Client: My target is a gamma-glutamylcyclotransferase AIG2-like domain-containing protein from Cyanophyceae. The site is mostly loops and helices, mixing hydrophobic and charged side chains.

The target sequence is: MRVFVYGTLKPGEVNYQRYCAGKVVSAEKATTLGQLFALPMGYPAMTTGESTVHGYLLSFADVRILDALDTLEDYQPEREMSENLYNRLEVKVKNPLGLSLGWAWVYLMNPAKVEMLKGTHLPDGWWSRHNRCRDQTADYTFGD

My starting 64-residue minibinder is: SSGLSPEERERERERRAAAAMEAFRAYFREVEREFRKARGAPRSVLDAIVERLYRKYKRHFGYF

Co-folded model of the target and the binder:
């Protein structure tokens, strides 16, 4: 079972240790087609599109990992897609040399929802905790 | 030194990230509820709802 990750689930990002470490069989750099945005809440969102989105292909031995990831991403298959924060779909992935790695699951956000939440397009197709879009007021981020 | 081990600092970062994600889900749910109440409103009213609710939750989004 394979998942393409582009945000907080990437190796070195905050959710990798809790959800992926110790469960992943392999992690390799990968790309897919789409568009990537930074949300003001400090999270990324990927939509469908024709730009390159950079991330990782994570492979898992146990398909039950999707139960935990679906909960994290607020995806319920029985619920209308518009009511989920993210929705899980399959995409084709490539390695950095452009060779096919096959199909993987990805969590996408509807473009109308990205617009509603005031997402900022990331033209390089890369997100990290260092390029998050958020309010930089005098109040510090960990002292609230 | 903060008085926390590297492992304890990592656990604290993970707890703050989990709380921030809970706040994000709550913010999204409130936006949806307000949009349902404001069905048919002009774009400027919908944008004001999003901005007001963002201010309500923004203190929870800043650390992970």

Consultant: Every structure and binding outcome here comes from a computational prediction, not a measurement.

Client: Any binding benefit from A20S?

Consultant: Yes, a large predicted benefit, so this becomes the baseline. In the binder's first helix, Ala20 only grazes target Tyr43. Serine adds a hydroxyl that hydrogen-bonds to it with little extra bulk, which probably explains the gain.

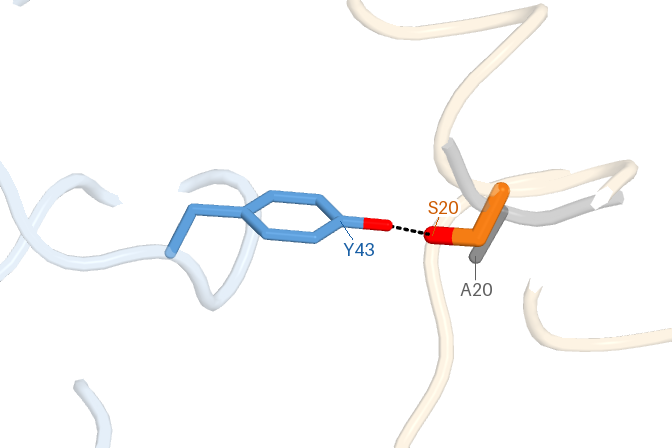
A20S beside target Tyr43, with the old side chain gray, the new one orange and the target blue. Only one of the repeated predictions is pictured each time, with dashes for its possible hydrogen bonds; the discussion ignores those that don't recur across predictions.

Client: Does E32L make the binder stick better?

Consultant: Yes, predicted binding improves, and it joins A20S in the baseline. First-helix Glu32 skims target Ser82 and Lys113, whereas leucine rests against target Glu83. Better packing and less negative charge near that glutamate may both help.

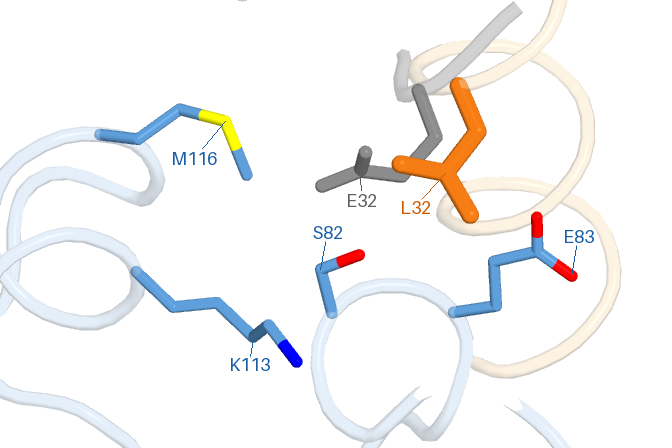
E32L with target Ser82, Glu83 and Lys113.

Client: Does Y54F gain or lose affinity?

Consultant: Neither; predicted affinity is conserved, so the baseline stays. This second-helix ring loses its hydrogen bond to the target's Pro40 backbone but still lies against Pro40 and Met41. The hydroxyl seems dispensable.

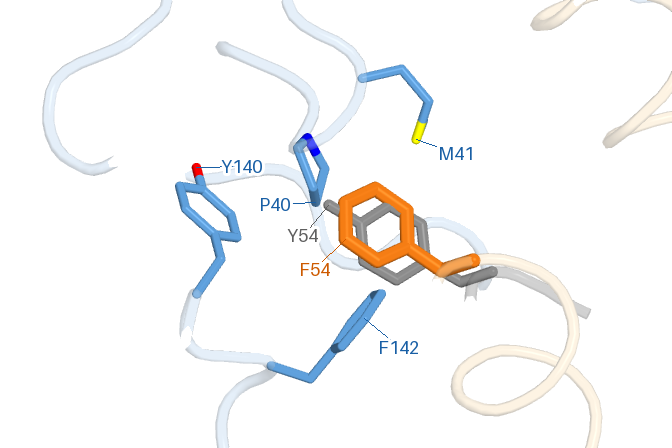
Y54F with target Pro40 and Met41.

Client: Is S1K an upgrade or a downgrade?

Consultant: A sideways move in the predictions, and not kept. At the binder's amino terminus, neither serine nor lysine makes lasting contact with the target.

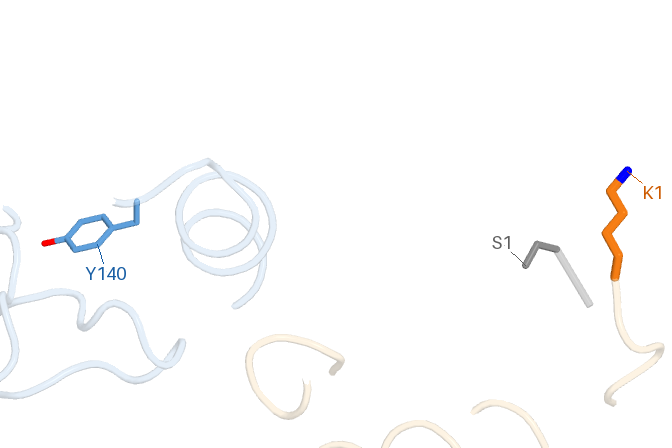
S1K with target Tyr140.

Client: Claim: F64L binds better than the baseline. Agree?

Consultant: Disagree; it's predicted to be about equal, so Phe64 stays. This binder tail residue touches target Val14 and Arg132, while leucine meets target Gly42 and Tyr43, perhaps an even trade.

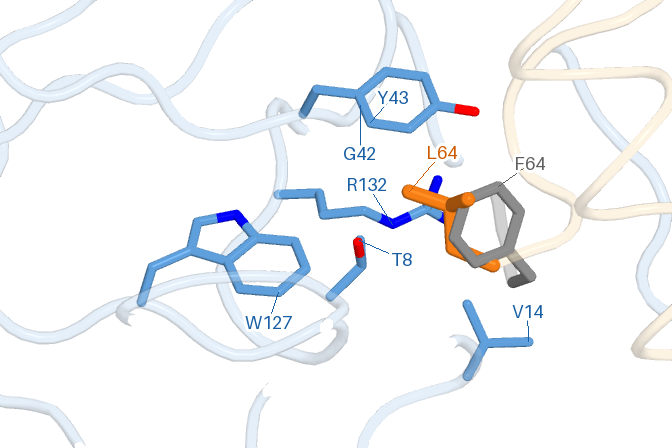
F64L with target Val14, Gly42, Tyr43 and Arg132.

Client: Any benefit from Y63T?

Consultant: No predicted benefit, no harm, and no new baseline. Tyr63 in the binder's tail only brushes target Arg132, and threonine finds no steady partner, so there seems little to lose.

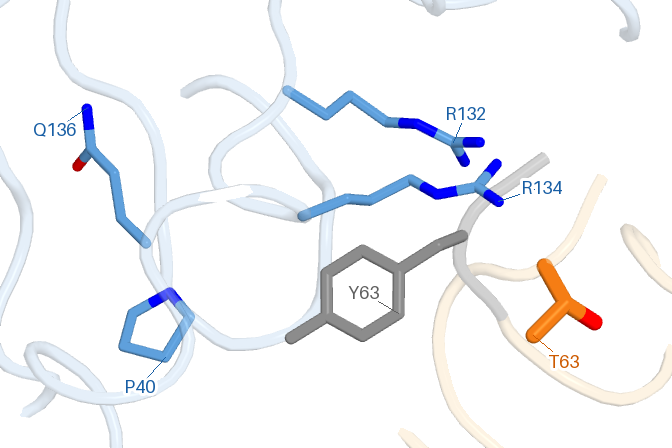
Y63T with target Arg132.

Client: Does M21H tighten binding?

Consultant: No, modelled binding stays roughly where it is, and we keep methionine. Both first-helix residues contact target Tyr43 and Leu72. Histidine adds hydrogen bonds to the target's Asn15 and Leu72 backbone, but the cost of burying a polar ring may cancel them.

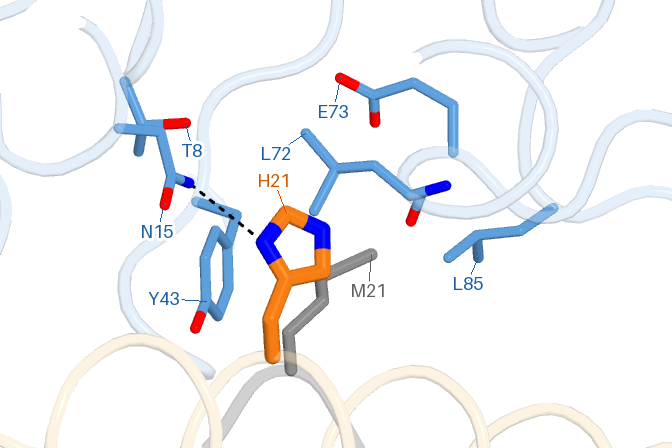
M21H with target Asn15, Tyr43 and Leu72.

Client: Is affinity gained or lost with V50I?

Consultant: Neither, by prediction, so valine remains. The larger isoleucine turns the second helix's glancing contact with target Met116 into proper packing, apparently too little to matter.

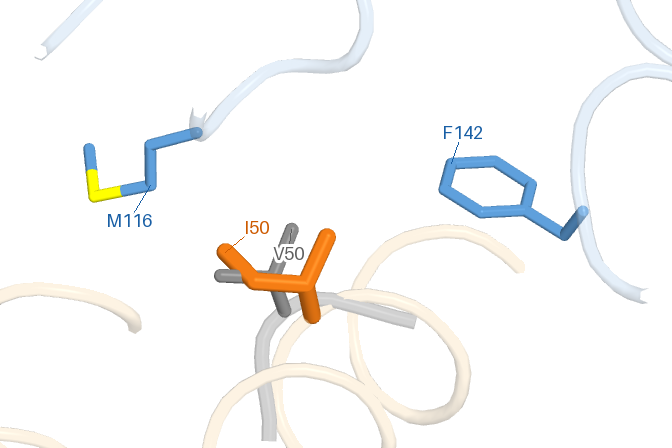
V50I with target Met116.

Client: Upgrade or downgrade for E14L?

Consultant: Neither; computed binding is level and the baseline stands. First-helix Glu14 hardly reaches target Gln17. Leucine leans on target Arg18 instead, with no evident reward.

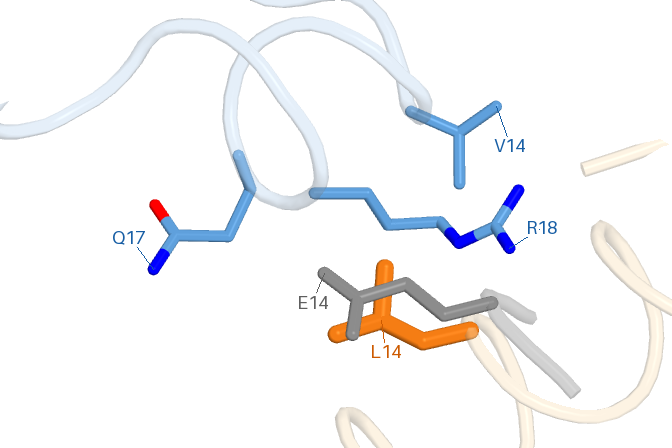
E14L with target Gln17 and Arg18.

Client: Suppose I claim F35D is a better binder.

Consultant: I disagree; it's predicted to bind far worse and is dropped. First-helix Phe35 covers target Met116, while the aspartate variant has no reliable placement on the target. A short, charged group probably cannot replace that hydrophobic cover.

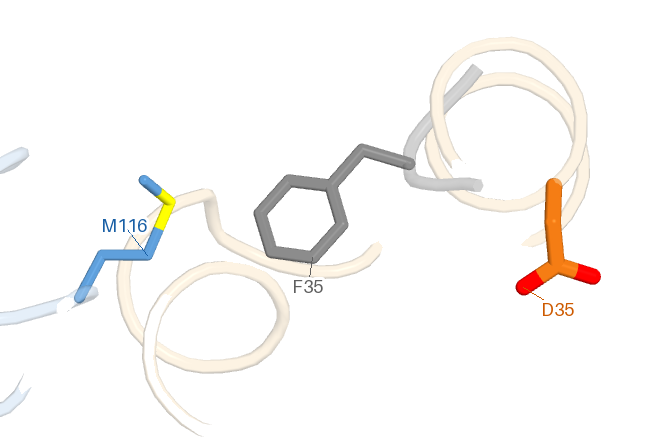
F35D laid onto the baseline pose, with target Met116.

Client: Does E14R bring any benefit?

Consultant: No benefit or harm is predicted, so Glu14 stays in the binder. Its faint touch on target Gln17 gives way to no stable contact. With glutamate, leucine and arginine faring alike, this position looks permissive.

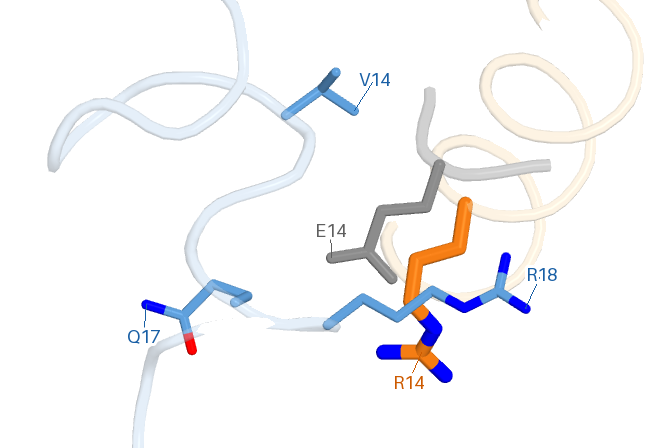
E14R with target Gln17 and Arg18.

Client: Would F28T help the binder stick?

Consultant: No, expected binding is about the same, and it isn't adopted. First-helix Phe28 contacts target Glu83, Asn84, Leu85 and Lys113. Threonine keeps the latter two and adds target Leu117 as the pose shifts. Binder Arg29 loses its salt bridge to target Asp74, but binder Glu51 gains one to target Arg134, so the rearrangement may compensate.

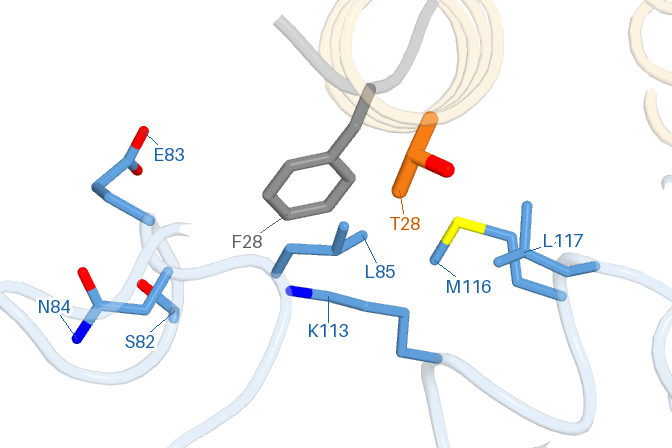
F28T with target Glu83, Asn84, Leu85, Lys113 and Leu117.

Client: Does F24V gain or lose affinity against the baseline?

Consultant: It loses a great deal of predicted affinity and is rejected. From the first helix, Phe24 nestles among target Leu39, Met41, Tyr43, Leu85, Tyr86 and Leu117. Valine reaches only Met41, and binder Ser20 and Met21 lose their hydrogen bonds to target Tyr43. The large ring likely fills this hydrophobic pocket and seats its neighbors too.

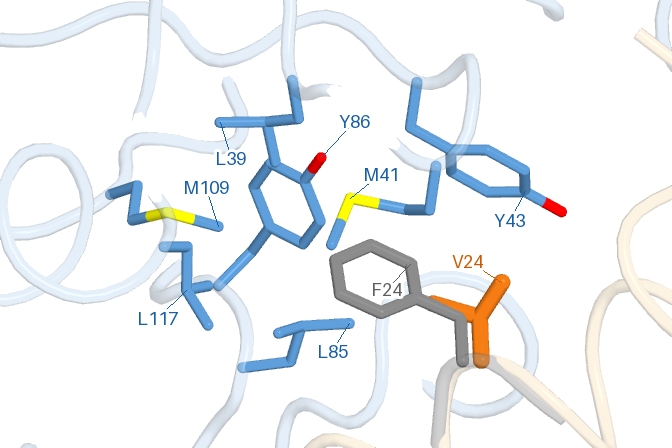
F24V with target Leu39, Met41, Tyr43, Leu85, Tyr86 and Leu117.

Client: Is F35N an upgrade or a downgrade?

Consultant: A steep predicted downgrade, so the binder keeps Phe35. Without the ring on target Met116, no dependable pose emerges. Neutral asparagine fares like aspartate, suggesting that lost hydrophobic bulk matters more than charge.

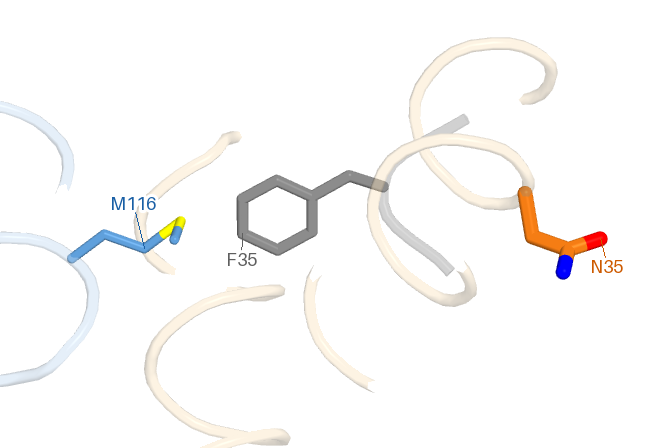
F35N laid onto the baseline pose, with target Met116.

Client: Claim: D47A beats the baseline. Agree or disagree?

Consultant: Disagree; modelled binding is far worse, and aspartate stays. Second-helix Asp47 forms a salt bridge with target Lys118. Alanine holds no contact, the pose moves, and binder Phe24 loses touch with target Tyr86. The charge pair plausibly keeps the binder aligned.

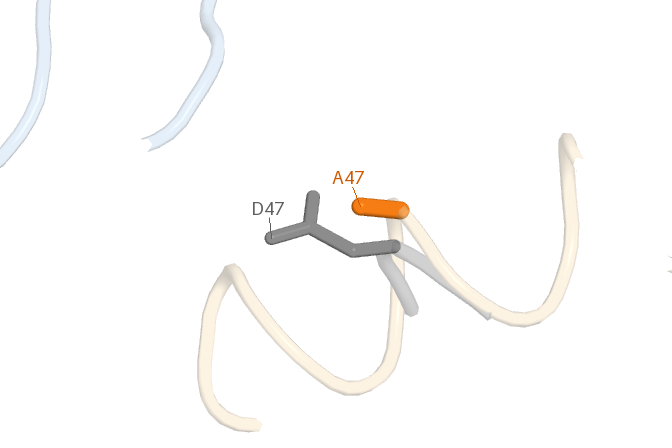
D47A, with the old binder laid onto the new pose and no target residue near enough to draw.

Client: Any binding benefit from Y27Q?

Consultant: None. It's a major predicted liability and is left out. First-helix Tyr27 lies against target Met41 and Leu117, whereas the glutamine variant cannot be placed with confidence. Those nonpolar partners presumably suit a broad ring better than a flexible amide.

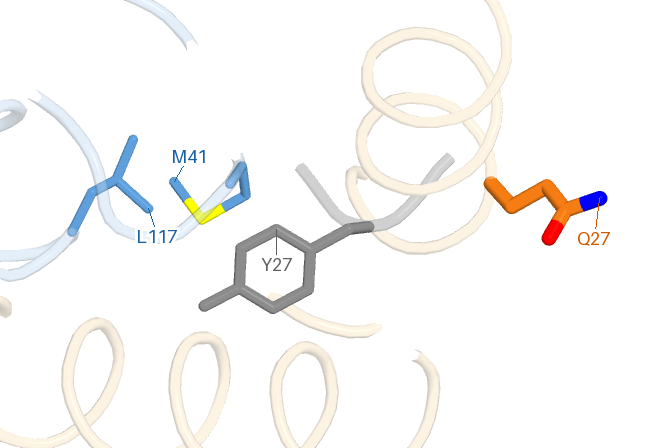
Y27Q laid onto the baseline pose, with target Met41 and Leu117.

Client: Does R13E make it stick better?

Consultant: No, predicted binding hardly moves, and the baseline holds. First-helix Arg13 sits near the like-charged target Arg129, and glutamate turns that into a salt bridge. The contacts don't explain why this brings no gain.

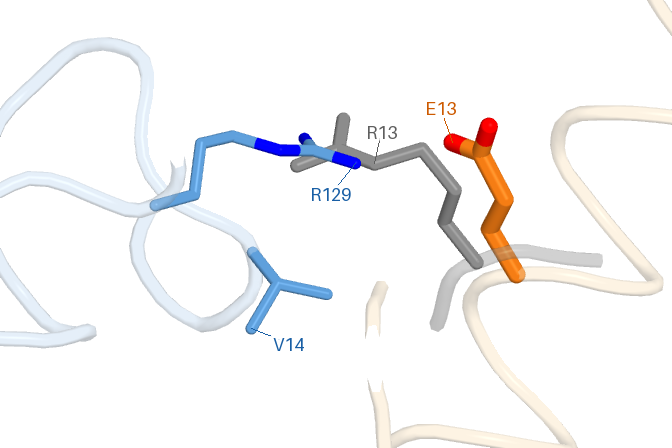
R13E with target Val14 and Arg129.

Client: Which design comes out best overall?

Consultant: A20S+E32L, predicted to bind far better than the start, with a confidently modelled interface.

Its sequence is: SSGLSPEERERERERRAAASMEAFRAYFREVLREFRKARGAPRSVLDAIVERLYRKYKRHFGYF

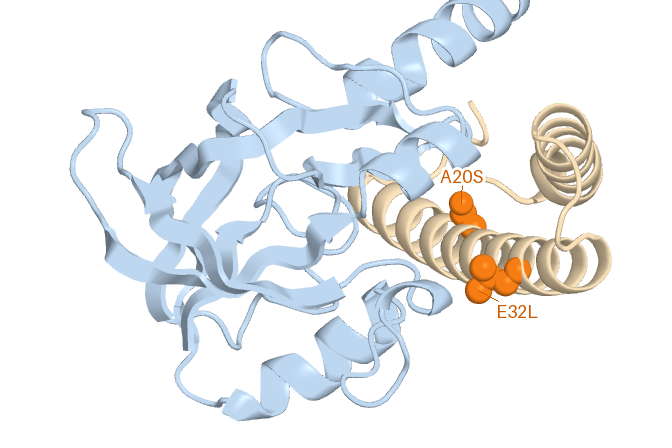
The final complex, with the target pale blue, the binder pale orange and the A20S+E32L side chains as orange spheres.

Client: So what does this target want from a binder?

Consultant: The predictions favor large hydrophobic rings along the binder's first helix: Phe24 in the pocket around target Met41, Tyr43 and Leu85, Tyr27 against target Met41 and Leu117, and Phe35 over target Met116. Around these, they favor a small hydroxyl side chain at binder position 20 for target Tyr43, leucine over glutamate at position 32 beside target Glu83, and an acidic side chain at position 47 for target Lys118.

They argue against shrinking binder Phe24 to valine, replacing the rings at 27 or 35 with smaller polar groups, or removing the acid at 47. Binder positions 1, 13, 14, 21, 28, 50, 54, 63 and 64 tolerate the substitutions tried, but extra contacts there bring no predicted gain.